The target was a tautomerase from Actinomycetota. Its binding site comprised a helical face, with both nonpolar and charged patches, and the loops beside it. The binder was an 84-residue helical miniprotein whose second helix lay on that face while its third helix and C-terminal tail reached the loops. All structures and binding effects described here were computed, and however reasonable they seem, none was measured.

Target sequence: MPSLQLDVATAPDRETQRELAGTLTAIYAEVMDAPPEIVTVAIREAGVWRDGEPSALLMCDVRRGRSVETRAELARRLVAACEAVLGAGYVKVEFTQHAGDEMWHPHLGGFNQDWPDH

Starting binder sequence: HLSFEEEAARIQARFERAVRNGDAGLAALYLALLFLLRKRARAAGEPPELQEELERIYEEYRRRYRPLAERVDAERRARGGYWN

Structure prediction before any mutation:
Amino acid sequence: MPSLQLDVATAPDRETQRELAGTLTAIYAEVMDAPPEIVTVAIREAGVWRDGEPSALLMCDVRRGRSVETRAELARRLVAACEAVLGAGYVKVEFTQHAGDEMWHPHLGGFNQDWPDH
Amino acid sequence: HLSFEEEAARIQARFERAVRNGDAGLAALYLALLFLLRKRARAAGEPPELQEELERIYEEYRRRYRPLAERVDAERRARGGYWN
């Protein structure tokens, strides 16, 4: 099940974090054609640097099988939401991709190698 | 610089368009921007009538967002959407 992990130099207050997490979840569900309840969003304040300046990093940990085009659309929309809500000038996106036997879910039967990758 | 009223009007127009298009993800973005505008107006000390109007708009759009999100999720489940 996917996770969206945002590290940002200055995190907003908890209410704003909750609102942003809901927005990122809705975007993921729409673009990836996935139920929103399987999405986990982490928002962390951390020392993130790009070319010597404070920055932000969004790690998208997703199931294998989505096309480059779909993942590019996801990245564009997630970045737009982060920039709009955080006021951030630059958000780097990276993807990690996993098969069904690399993602364990205590309330959805643990591993499930039979789930579609697409 | 846009006034708070002008920003609100822009966000509302975009939210309405997202709802008409059935785009729950984009609607959620504009709802979040309206949430933030409300907080900014309060922090800036804007007149109470404006703060109350922003609150009314936000609550109305939050109520409208939920059935859109539920309908989109139901349609996804009906077509066997992805679990990843």

Each mutant was compared with its parent, the best design up to that point. Mutations always refer to the binder.

The first mutant was Asp23→Glu + Leu36→Phe + Tyr58→Lys + Arg79→Gln. Asp23 had formed a salt bridge with target Arg77, Leu36 had rested on target Val85, Tyr58 had grazed target Glu19, and Arg79 had paired with target Asp33. The mutant ranked worse and could not be placed reliably on the target. A lost charge pair or crowding by the phenyl ring may have contributed.

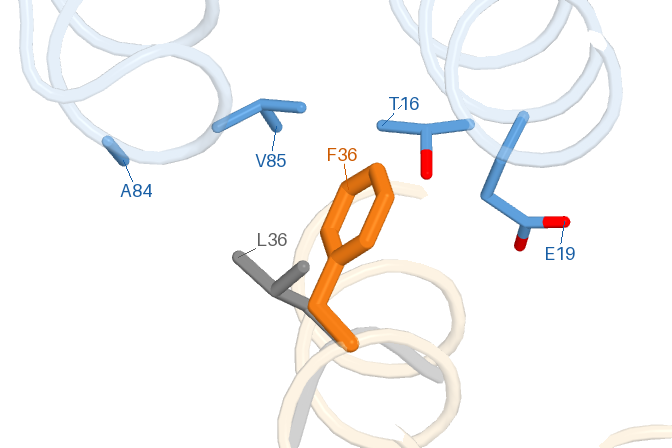
Leu36→Phe overlaid on the parent's pose near target Ala84 and Val85, with the old side chain gray, the new one orange and target residues blue. Here and below, any dashes link polar atoms that lie close in one sampled model; some don't hold up in repeat predictions, and the text doesn't count them.

Tyr82→Arg + Asn84→Gln altered the tail. Tyr82 had contacted target Asp33, Arg66 and His118, while Asn84 had hydrogen-bonded to target Arg66 and the backbone of target Pro116 and Asp117. The calculation disfavored the pair and found no dependable binding mode. Placing an arginine near target Arg66, or lengthening the amide, could have upset these contacts.

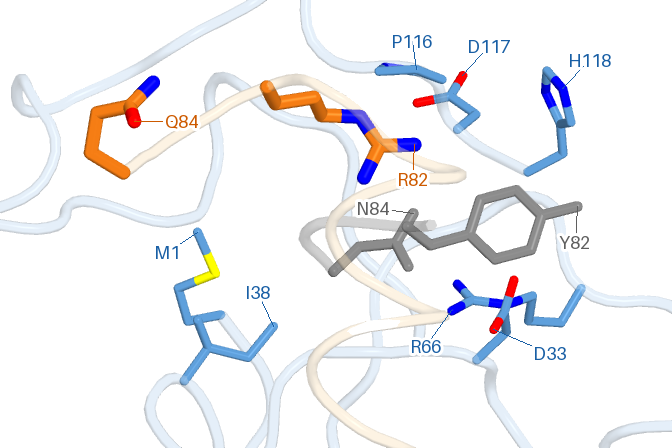
Tyr82→Arg and Asn84→Gln overlaid on the parent's pose near target Asp33, Arg66 and His118.

In Asp23→Glu + Phe35→Leu + Leu36→Ala + Leu68→Phe, the replaced residues included Phe35, which lay against target Glu15 and Glu19, and Leu68, which had no stable partner. Asp23 and Leu36 had met target Arg77 and Val85, respectively. This mutant scored below the parent, with an uncertain pose. Shrinking two neighboring side chains probably removed nonpolar packing from helix 2.

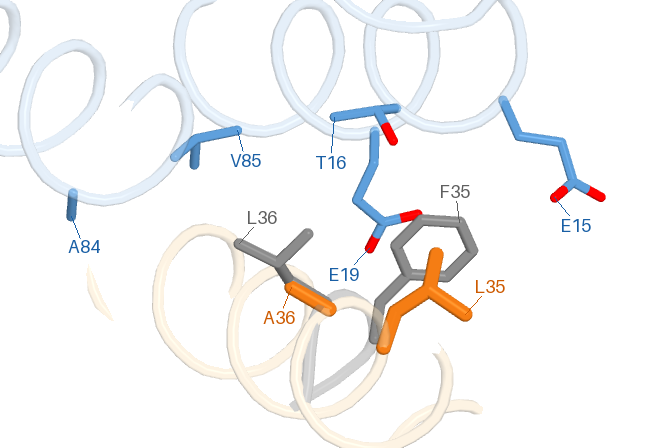
Phe35→Leu and Leu36→Ala overlaid on the parent's pose near target Glu15, Glu19 and Val85.

Asp23→Pro + Leu33→Lys + Tyr58→His + Arg76→Met again changed the partners of target Arg77 and Glu19. Leu33 had touched target Ala84, and Arg76 had bonded to target Asp33 and the backbone of target Ala29 and Ala34. Predicted binding was worse, and no clear complex emerged. Methionine could not reproduce the arginine's polar bonds, although any of the other mutations might also have mattered.

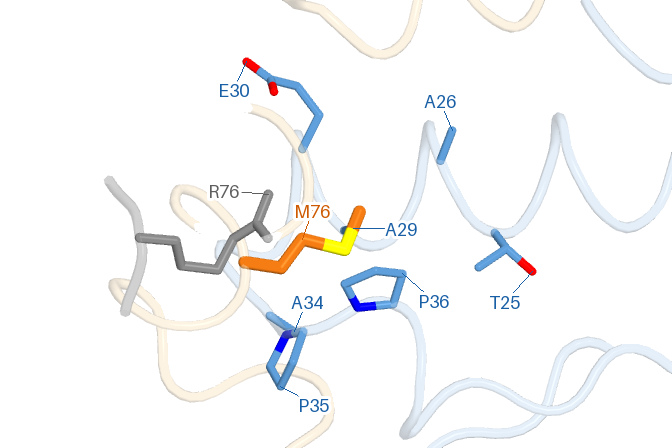
Arg76→Met overlaid on the parent's pose near target Ala29, Glu30 and Ala34.

Ala32→Lys + Arg79→Gln replaced a small residue lying against target Glu19 and the arginine paired with target Asp33. The combination ranked worse, and its placement was unresolved. Lysine might have complemented Glu19, but nearby target Leu20 and Val85 may have made the surroundings too nonpolar for a charge.

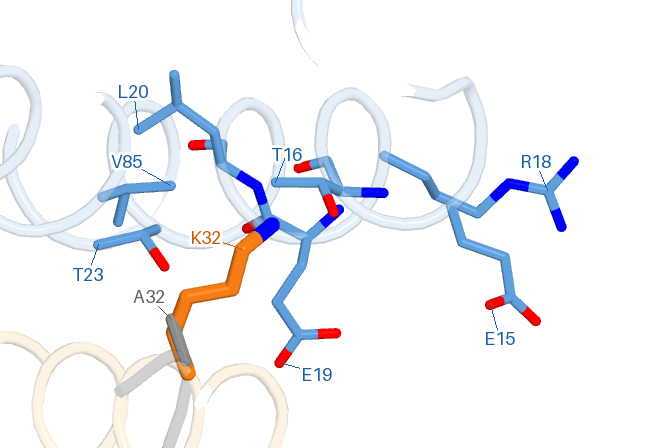
Ala32→Lys overlaid on the parent's pose near target Glu19, Leu20, Thr23 and Val85.

Asp23→Met + Lys39→Tyr changed residues that had formed salt bridges, Asp23 with target Arg77 and Lys39 with target Asp13 and Glu15. It was predicted to bind worse and gave no trustworthy pose. Neither neutral replacement could maintain those charge pairs, a plausible cause.

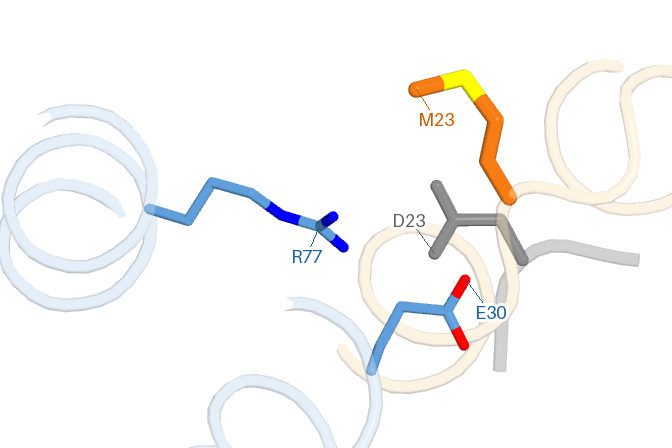
Asp23→Met overlaid on the parent's pose near target Glu30 and Arg77.

Leu29→Phe + Ala32→Leu enlarged two side chains on helix 2, where Leu29 had contacted target Thr23 and Ala81 and Ala32 had met target Glu19. The calculation strongly favored this mutant, which became the parent. Phe29 covered target Ala80 and Ala81, while Leu32 reached across target Glu19, Leu20, Thr23, Ala81 and Val85. Binder Arg38 also gained a salt bridge to target Glu15, although binder Ala28 lost a backbone hydrogen bond. The larger side chains probably filled a nonpolar patch more completely, but their separate contributions were unknown.

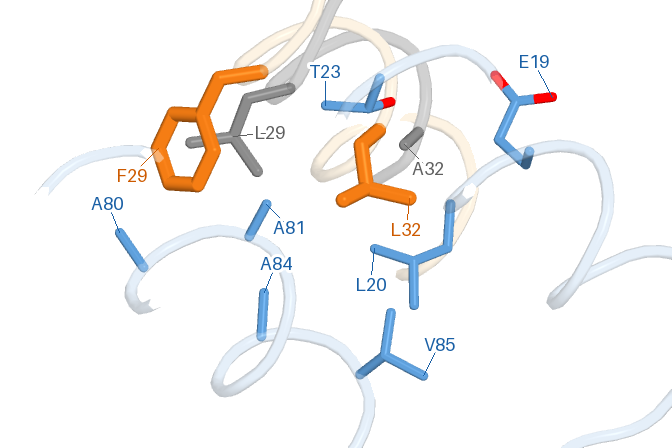
Leu29→Phe and Ala32→Leu beside target Leu20, Thr23, Ala80, Ala81 and Val85.

Arg76→Asn + Tyr82→His was made on this background. Arg76 still bonded to target Asp33 and the neighboring backbone, whereas Tyr82 now only brushed target Pro35. The mutant scored far below the parent and lacked a reliable pose. Asparagine, being short and neutral, was unlikely to preserve the arginine's network.

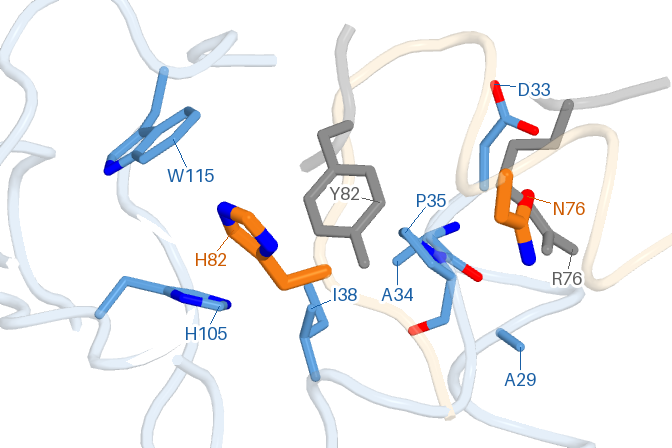
Arg76→Asn and Tyr82→His overlaid on the parent's pose near target Ala29, Asp33, Ala34 and Pro35.

Asp73→Ile + Asn84→Asp removed one negative charge and added another. Asp73 had sat near the like-charged target Glu37, and Asn84 by now had only marginal contact with target Arg66, Pro116 and His118. The mutant was predicted to bind better, and both mutations were retained. Ile73 rested on target Pro36, while Asp84 formed a salt bridge with target Arg66 and hydrogen bonds with target Tyr28 and His118. Relief of repulsion on helix 3 and charge complementarity at the tail could each have helped.

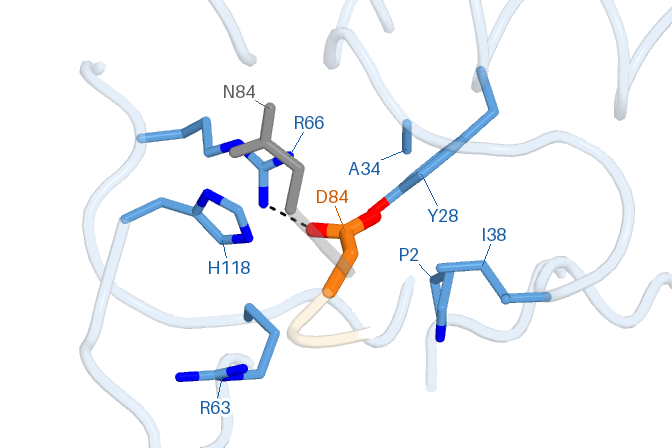
Asn84→Asp among target Tyr28, Arg63, Arg66 and His118.

The next mutant was Asp23→Ala + Phe29→Arg + Leu31→Arg + Trp83→Glu. Asp23 had paired with target Arg77, Phe29 had covered target Ala80 and Ala81, Leu31 had skimmed target Glu19, and the Trp83 backbone had bonded to target Arg63. It ranked far worse. Arg31 gained a salt bridge with target Glu19, but the other new residues made only faint contact, and binder Arg76 lost several polar bonds. The new charge pair apparently could not offset the loss of established packing and bonding.

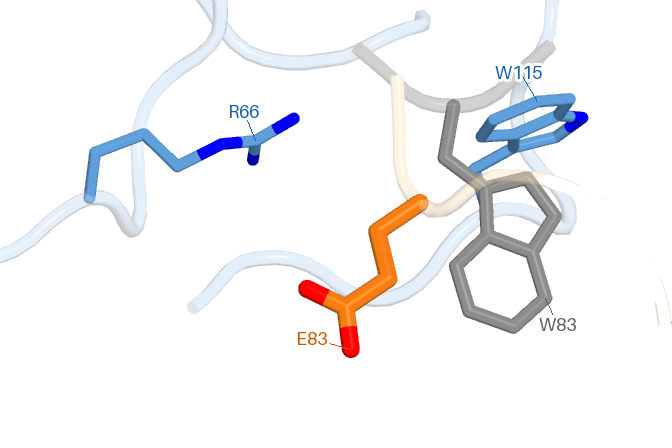
Trp83→Glu near target Arg66 and Trp115, with the parent overlaid on the mutant's pose.

Leu31→His + Ile73→Met changed a residue at the fringe of target Glu19 and the one resting on target Pro36. The calculation disfavored it. His31 remained peripheral, and Met73 shifted to target Pro35 and Glu37. Binder Arg76 lost its hydrogen bonds to the target backbone and binder Arg79 its salt bridge, suggesting that the longer, more flexible methionine seated helix 3 less well.

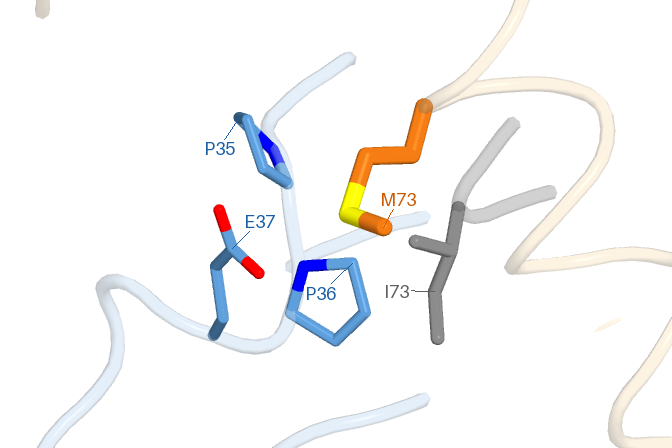
Ile73→Met beside target Pro35, Pro36 and Glu37.

Asn21→Gln + Glu59→Arg involved two residues without persistent target contacts. The mutant ranked about level with the parent and was not kept. Both new residues likewise stayed clear of the target, and a salt bridge that appeared between binder Arg62 and target Glu19 brought no evident benefit.

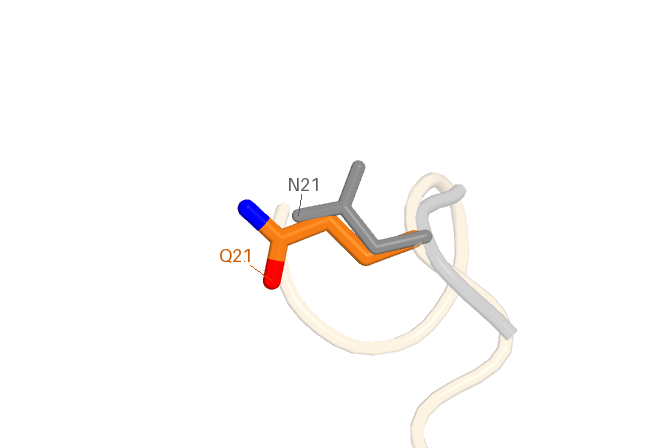
Asn21→Gln, with no target residue near enough to be drawn.

Phe29→Ile + Asp84→Gln replaced the ring on target Ala80 and Ala81 and the carboxylate bonded to target Tyr28, Arg66 and His118. Predicted binding was much worse. Ile29 contacted target Ile27 instead of the alanines, and Gln84 merely grazed target Pro116. The result was consistent with a need for a broad ring at position 29, a negative charge at position 84, or both.

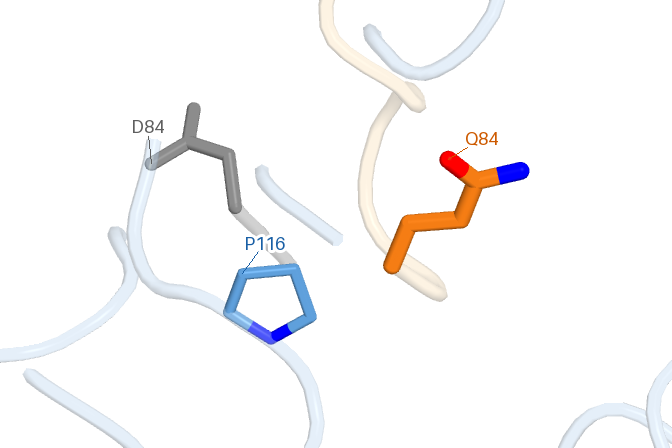
Asp84→Gln near target Pro116, with the parent overlaid on the mutant's pose.

In Gly22→Arg + Ala24→Ile + Gly81→Ser + Trp83→Arg, Gly22 had been at the edge of target Glu30 and Gly81 had lacked a steady partner. The backbones of Ala24 and Trp83 had bonded to target Glu30 and Arg63, respectively. This mutant scored above the parent and replaced it. Ile24 kept its backbone bond, while Arg22 and Ser81 touched the target only lightly. Arg83 formed a backbone-to-backbone hydrogen bond with target Asp33 and lay against target Arg66 despite their like charges. Binder Tyr82 gained packing on target Asp33 and Ala34, and binder Asp84 paired with target Arg63, although binder Arg76 lost target Asp33. A better-seated tail was a possible explanation, but no single mutation could be credited.

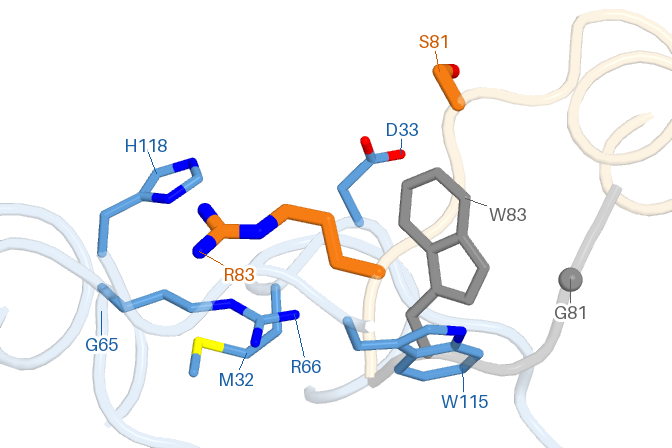
Gly81→Ser and Trp83→Arg near target Asp33, Arg66 and Trp115, with the parent overlaid on the mutant's pose.

Ala28→Val + Leu36→Met + Arg77→Tyr + Tyr82→Trp spanned the interface. Ala28 had contacted target Thr23, Leu36 target Ala84 and Val85, and Tyr82 target Asp33 through Pro35, while binder Arg77 had paired with target Glu37. The calculation strongly disfavored the mutant and could not settle its position. The missing salt bridge or extra bulk at close contacts may have been responsible.

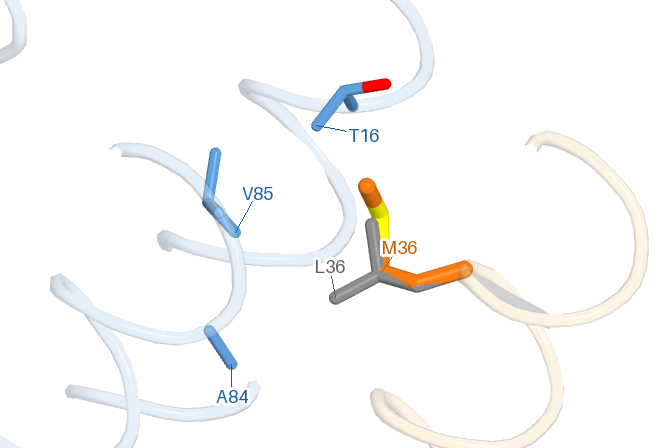
Leu36→Met overlaid on the parent's pose near target Thr16, Ala84 and Val85.

Phe29→Ile + Leu32→Ala + Tyr82→Arg + Arg83→Tyr changed the pair covering the patch around target Ala81 and the tail residues beside target Asp33. It ranked far below the parent, without a credible pose. Smaller side chains on helix 2 probably left the patch underfilled, and the tail mutations may have added to the loss.

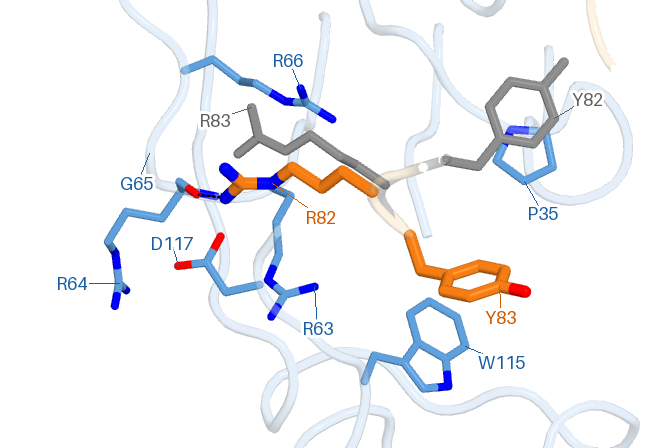
Tyr82→Arg and Arg83→Tyr near target Pro35, Arg63, Arg66 and Trp115.

Phe35→Val + Arg83→Pro replaced the ring lying on target Glu15, Thr16 and Glu19 and the residue bonded to the backbone of target Asp33. The mutant was predicted to bind worse. Val35 retained only target Glu19, Pro83 contacted target Trp115 instead, and binder Asp84 lost its salt bridge to target Arg63. Reduced helix packing and a proline-constrained tail probably outweighed the contacts gained elsewhere.

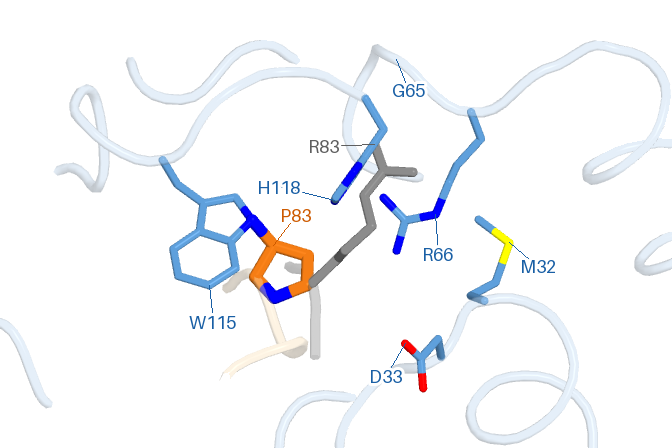
Arg83→Pro near target Asp33, Arg66 and Trp115.

The best design overall therefore carried Gly22→Arg + Ala24→Ile + Leu29→Phe + Ala32→Leu + Asp73→Ile + Gly81→Ser + Trp83→Arg + Asn84→Asp. It ranked far better than the starting binder, and its interface was predicted with confidence.

Final binder sequence: HLSFEEEAARIQARFERAVRNRDIGLAAFYLLLLFLLRKRARAAGEPPELQEELERIYEEYRRRYRPLAERVIAERRARGSYRD

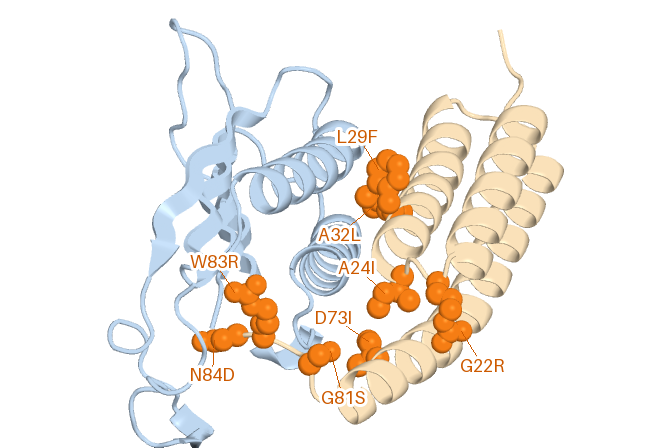
The final complex, with the target pale blue, the binder pale orange and side chains that differ from the start shown as orange spheres.

Because every mutant combined several changes, the preferences at individual positions remained inferences. The predictions chiefly favored a substantial nonpolar face on binder helix 2, with Phe29 over target Ala80 and Ala81, Leu32 reaching target Leu20 and Val85, and Phe35 and Leu36 extending the packing. Around it they favored complementary charges: binder Asp23 for target Arg77, binder Arg38 and Lys39 for the acidic patch at target Asp13 and Glu15, and binder Arg76 and Arg77 for target Glu30 and Glu37. At the target's loops, the preferred binder offered Ile73 to target Pro36, Tyr82 and the Arg83 backbone to the segment around target Asp33, and an acidic Asp84 to target Arg63 or Arg66. The predictions argued against shrinking or charging the central nonpolar residues, removing established salt bridges, placing an acid beside target Glu37, or putting proline at binder position 83.